# Reading a minibinder interface on a photolyase/cryptochrome domain

The target is a bacterial photolyase/cryptochrome alpha/beta domain-containing protein, possibly just one domain of it.

Target sequence: MADLVWLHEGALRLTHPVFAAGGPDAATVFIWDRDRLAASHVGIKRQLFIYETLAEMSESRSLDIHEGRAEEVLPRLAAQAGAGRVLVPSSPDPALRAEIGAIRRAAPDLEIVEIEETPFVTLANTPDLGRFFRYWNKARKSALRPQGI

The starting binder is a helical miniprotein of 92 residues: GEDEDEEDFDKDAVYELIYGVGEEFIENHGIDESIVEEFADFLLELLDEFENITEFYDFLRSDRFQKFISFLPPEAQLFVEEVLEAIEELLQ

The target's site includes a helix bearing Ile44, Lys45, Leu48, Tyr51 and Glu52, with Trp32 on a nearby strand. The starting binder also reaches the target's Phe133, Trp136 and Arg140. All structures and binding effects here come from computation, not measurement.

Each variant is built on the running best and compared with it. Mutated positions always belong to the binder.

## 1. Positions 49 and 64

Problem: What happens with methionine in place of Glu49 (helix 2) and isoleucine in place of Arg64 (helix 4)?

Solution: The predicted effect is strongly negative. Glu49 rests on the target's Phe133, whereas methionine finds no steady partner. Arg64 lies against the target's Tyr135 and Ile149, but isoleucine only grazes Tyr51. Either loss could be responsible.

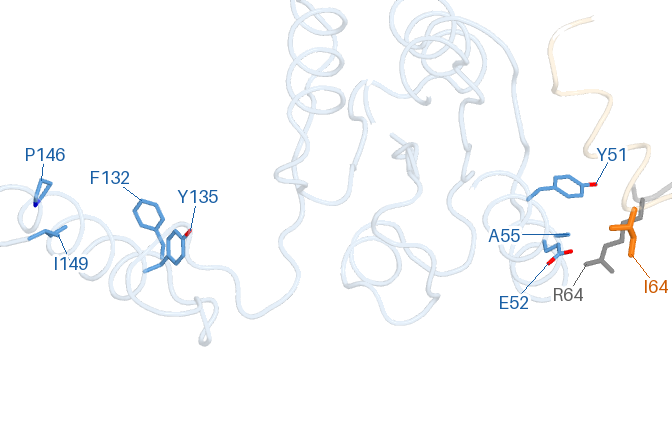
Isoleucine (new side chain, orange) in place of Arg64 (old, gray), with target Tyr51, Tyr135 and Ile149 (blue). Throughout, dashed lines are the polar contacts of just the one model drawn; some don't hold up in repeat predictions, and the text doesn't count them.

## 2. Positions 42 and 55

Problem: How about serine in place of Phe42 (helix 2) and lysine in place of Glu55 (helix 3)?

Solution: Computed binding goes down. Phenylalanine covers the target's Ile44, Lys45 and Leu48, while little serine reaches only Ile44. Reversing the charge at 55 removes a salt bridge to the target's Arg140. The binder also shifts, taking its Phe59 off the target's Trp136.

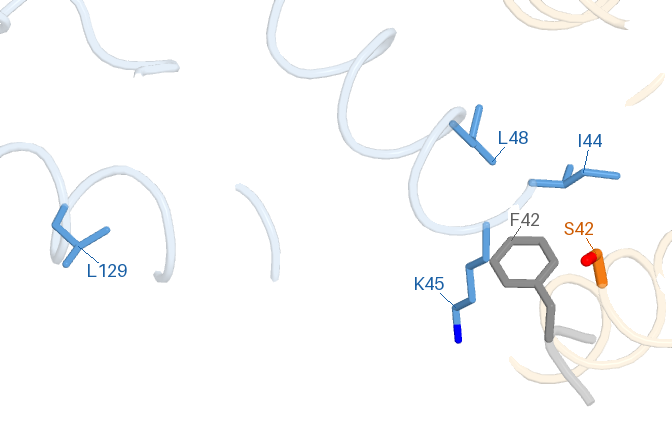
Serine in place of Phe42, with target Ile44, Lys45 and Leu48.

## 3. Positions 13 and 67

Problem: What follows from lysine in place of Ala13 (helix 1) and asparagine in place of Lys67 (helix 4)?

Solution: Predicted binding is essentially unchanged, and the running best stays. Neither side chain at 13 steadily meets the target. Asparagine nearly gives up lysine's contact with the target's Tyr51, which suggests that contact matters little.

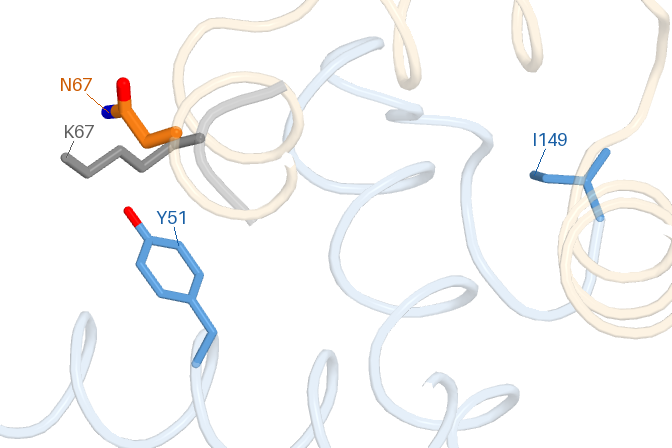
Asparagine in place of Lys67, with target Tyr51 and Ile149.

## 4. Positions 38 and 62

Problem: What about aspartate in place of Glu38 (helix 2) and proline in place of Ser62 (a loop)?

Solution: The pair is predicted to weaken binding. Glu38 leans on the target's Ile44 and hydrogen-bonds to its backbone, but the shorter aspartate hardly reaches it. Proline loses serine's contact with the target's Trp136. As the pose moves, binder Leu72 also lets go of the target's Arg34 and Ile44.

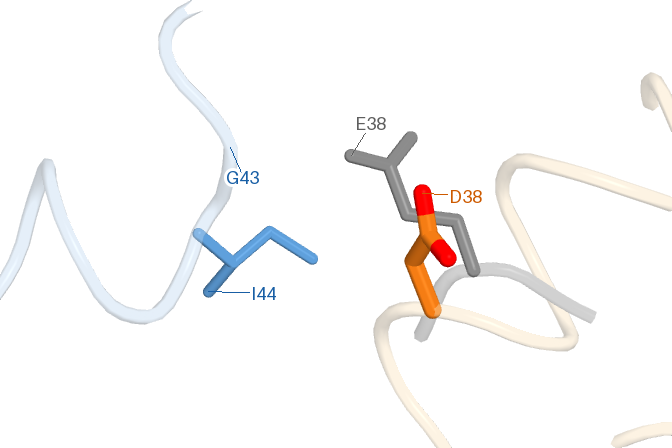
Aspartate in place of Glu38, with target Gly43 and Ile44.

## 5. Positions 39 and 71

Problem: How does the binder fare with leucine in place of Phe39 (helix 2) and arginine in place of Phe71 (helix 4)?

Solution: It is far inferior by the score, and no reliable complex emerges. In the running best, Phe39 touches the target's Ile44, and Phe71 nestles among its Trp32, Tyr51, Ile65 and Glu67. Burying a charge there may be costly, though the leucine could share the blame.

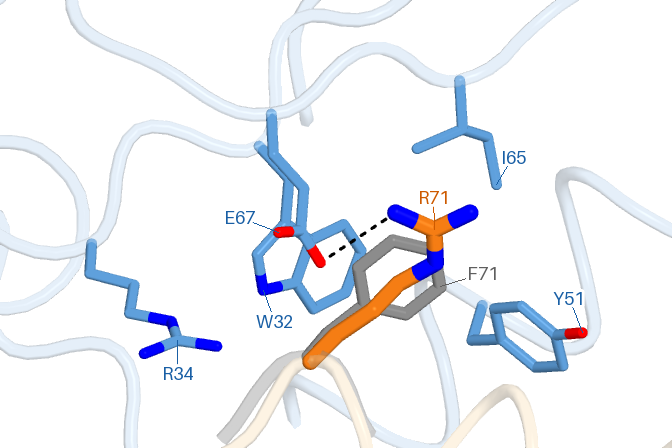
Arginine in place of Phe71, with target Trp32, Tyr51, Ile65 and Glu67.

## 6. Positions 42 and 64

Problem: What do glutamine in place of Phe42 and tryptophan in place of Arg64 do?

Solution: Computed binding falls sharply, and the binder's placement becomes uncertain. Polar glutamine may cover the target's Ile44 and Leu48 poorly, and rigid tryptophan may not fit where arginine meets the target's Tyr135 and Ile149.

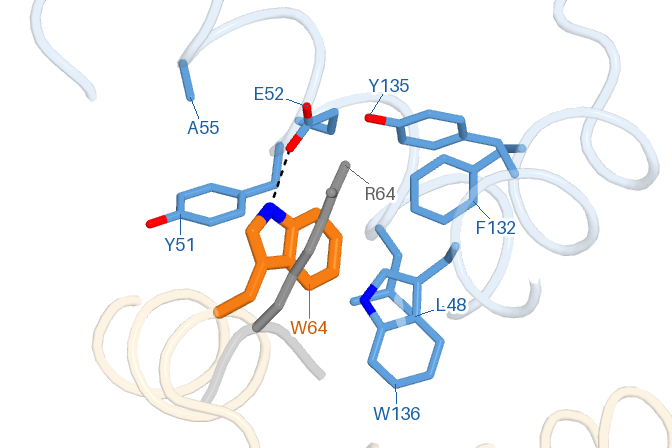
Tryptophan in place of Arg64, with target Tyr51, Glu52, Tyr135 and Trp136.

## 7. Positions 38 and 55

Problem: And phenylalanine in place of Glu38, with histidine in place of Glu55?

Solution: This variant is predicted to bind far more weakly, with no trustworthy pose to inspect. Phenylalanine's side chain cannot hydrogen-bond to the backbone of the target's Ile44, and histidine lacks the negative charge that pairs with the target's Arg140. Either may matter.

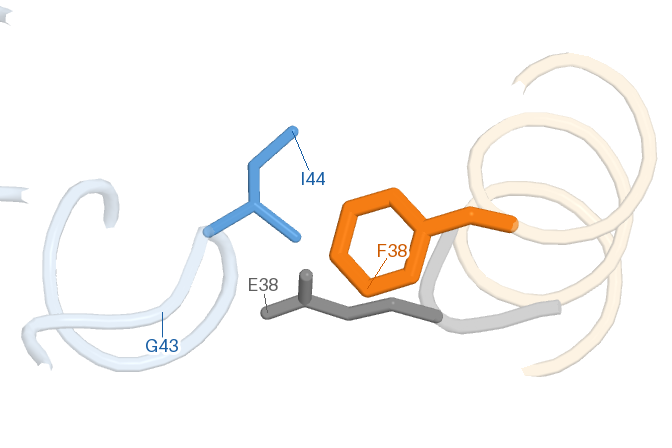
Phenylalanine in place of Glu38, with target Gly43 and Ile44.

## 8. Positions 67 and 68

Problem: What comes of methionine in place of Lys67 and leucine in place of Phe68, neighbours on helix 4?

Solution: The predicted effect is heavily negative, and the model cannot settle on a complex. Lys67 touches the target's Tyr51, while Phe68 sits against its Gln47, Leu48 and Tyr51. Leucine may underfill that space, but its effect is not isolated.

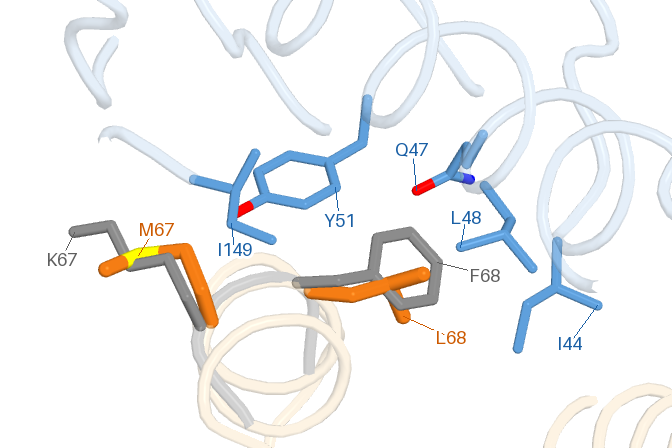
Leucine in place of Phe68 and methionine in place of Lys67, laid onto the earlier pose, with target Gln47, Leu48 and Tyr51.

## 9. Position 71

Problem: What does leucine in place of Phe71 do alone?

Solution: It is predicted to strengthen binding and joins the running best. Leucine still packs against the target's Trp32, Tyr51 and Glu67, and a backbone hydrogen bond to Trp32 joins the one to Arg34. A smaller nonpolar side chain may let the backbone settle closer. The gain comes even though binder Lys67 leaves the target's Tyr51 and binder Leu72 loses its bond to Arg34.

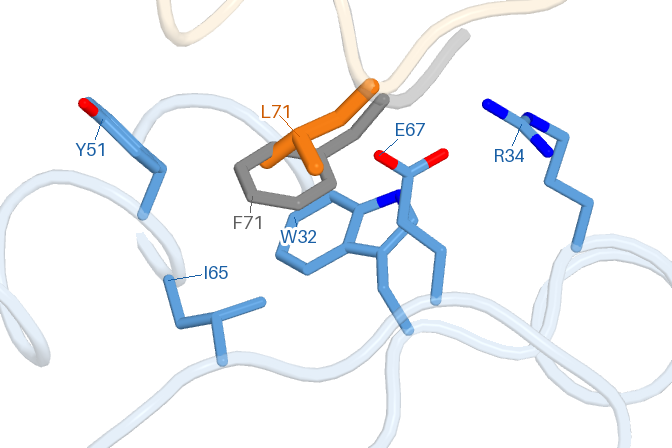
Leucine in place of Phe71, with target Trp32, Arg34, Tyr51 and Glu67.

## 10. Position 64

Problem: What is the effect of leucine in place of Arg64?

Solution: Computed binding drops. In the current running best, arginine touches the target's Trp136 and forms a salt bridge with its Glu52. Leucine lies against the target's Tyr51, Phe132, Tyr135 and Trp136, yet that packing apparently cannot replace a long, charged side chain. Binder Leu46 also slips off the target's Phe133.

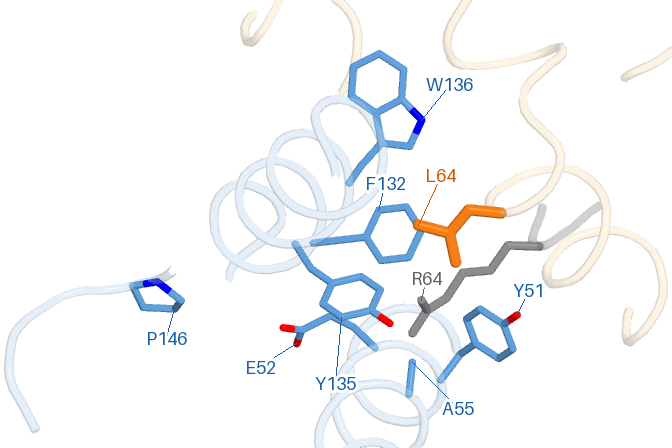
Leucine in place of Arg64, with target Tyr51, Glu52, Phe132, Tyr135 and Trp136.

## 11. Position 59

Problem: What changes with leucine in place of Phe59, on helix 3?

Solution: The score is about level, so the mutation is not kept. Leucine retains the contact with the target's Trp136 and adds Arg140, while binder Arg64 leaves Trp136 and nears the like-charged Arg140. These changes may cancel.

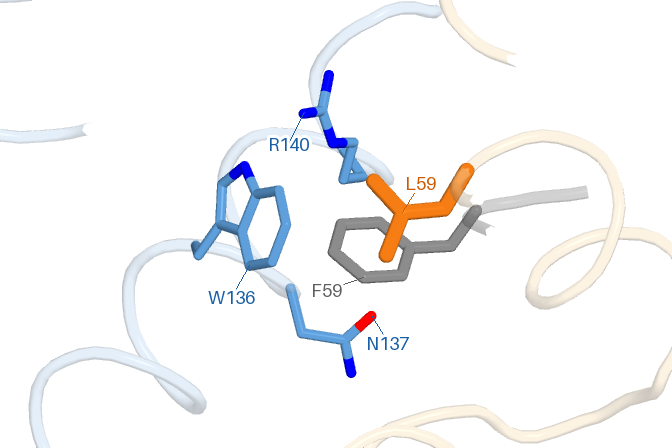
Leucine in place of Phe59, with target Trp136 and Arg140.

## 12. Positions 45 and 49

Problem: How do serine in place of Glu45 and aspartate in place of Glu49, both on helix 2, turn out?

Solution: Computed binding goes up, and both are carried forward. Serine forfeits a salt bridge to the target's Lys45. Aspartate stays on the target's Phe133 but loses a backbone hydrogen bond with Asn137. Elsewhere, binder Glu38 loses its hydrogen bond to the target's Ile44. These losses do not explain the gain.

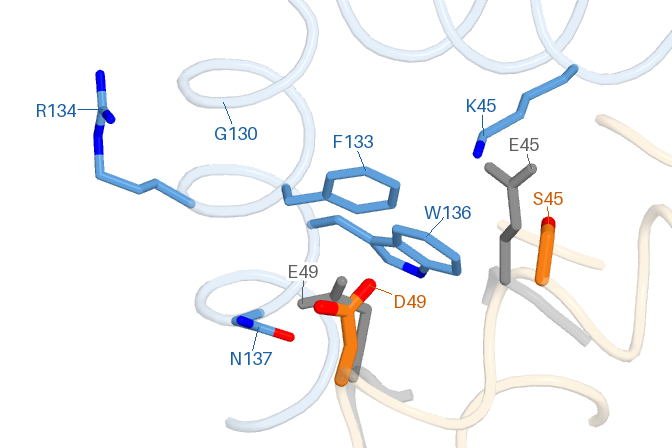
Aspartate in place of Glu49 and serine in place of Glu45, with target Lys45, Phe133 and Asn137.

## 13. Positions 59 and 67

Problem: What about tyrosine in place of Phe59, with asparagine in place of Lys67?

Solution: The variant is superior by the score and becomes the running best. The pose shifts, and position 59 leaves the target's Trp136 and Arg140 to brush Leu48 and Glu52. Like lysine, Asn67 skims the target's Tyr51, and it also grazes Leu144 and Pro146. Such light contacts explain little, so the new seating may be what helps.

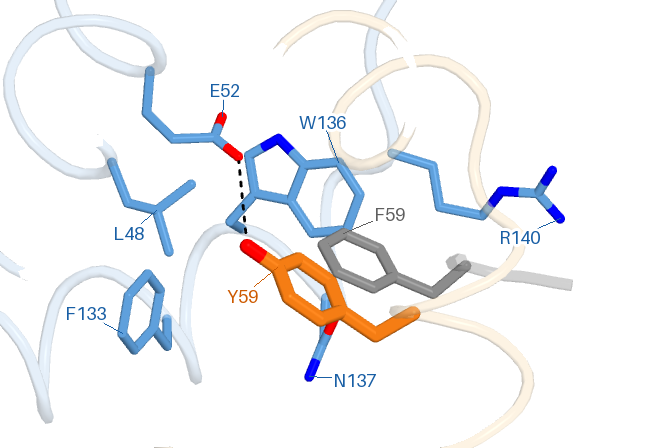
Tyrosine in place of Phe59, with target Leu48, Glu52, Trp136 and Arg140.

## 14. Position 68

Problem: What does tyrosine in place of Phe68 bring?

Solution: The binder is predicted to bind much more weakly. Both rings contact the target's Trp32, Ile44, Gln47, Leu48 and Tyr51, and tyrosine even adds hydrogen bonds to the backbone of Ile44 and Leu48. The contacts alone do not account for the drop. Perhaps the hydroxyl crowds the pocket or costs too much to strip of water.

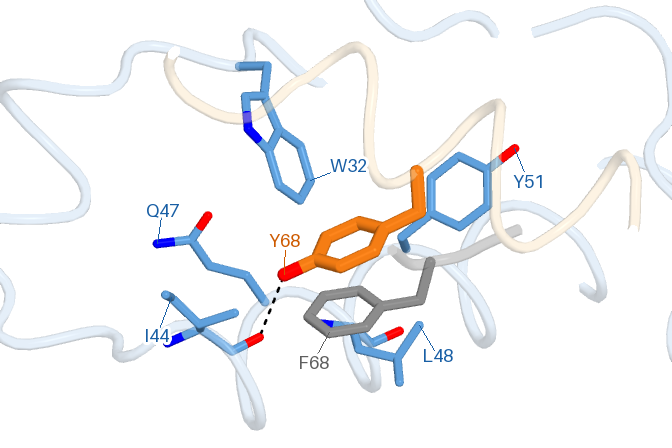
Tyrosine in place of Phe68, with target Trp32, Ile44, Gln47, Leu48 and Tyr51.

## 15. Positions 64 and 68

Problem: What happens with lysine in place of Arg64 and proline in place of Phe68?

Solution: The predicted effect is large and negative. Arginine lies along the target's Tyr51, Glu52 and Ala55, salt-bridged to Glu52, whereas lysine holds no steady contact despite its charge. Proline keeps only Tyr51 from phenylalanine's pocket and may distort helix 4. The binder shifts, and its Phe42 leaves the target's Ile44 and Lys45.

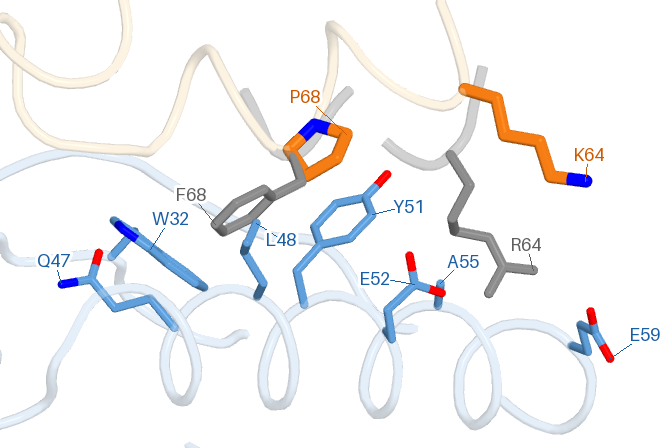
Proline in place of Phe68 and lysine in place of Arg64, with target Trp32, Leu48, Tyr51 and Glu52.

## What the predictions favor

The best design overall comes from variant 13. It carries Ser45, Asp49, Tyr59, Asn67 and Leu71, has a confidently modelled interface, and is far superior to the start by the score.

Final sequence: GEDEDEEDFDKDAVYELIYGVGEEFIENHGIDESIVEEFADFLLSLLDDFENITEFYDYLRSDRFQNFISLLPPEAQLFVEEVLEAIEELLQ

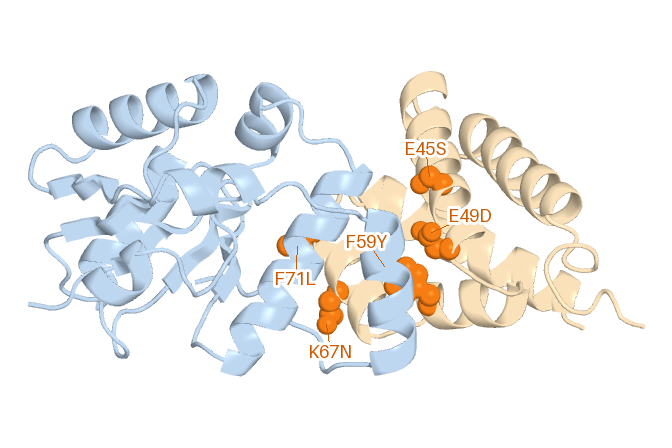
The final complex, with the target pale blue, the binder pale orange and side chains that differ from the start as orange spheres.

On binder helix 4, the predictions favor phenylalanine at 68, filling the pocket around the target's Leu48 and Tyr51. They favor leucine at 71, beside the target's Trp32 and backbone-bonded to Arg34, and arginine at 64, paired with the target's Glu52. On binder helix 2, Glu38, Phe39 and Phe42 cover the target's Ile44. They are best retained, although each is changed only alongside another mutation.

Single mutations argue against tyrosine at 68 and leucine at 64. Paired ones caution against arginine at 71, polar side chains at 42, and leucine or proline at 68. The starting salt bridges to the target's Lys45 and Arg140 appear dispensable, and extra hydrogen bonds do not guarantee tighter predicted binding.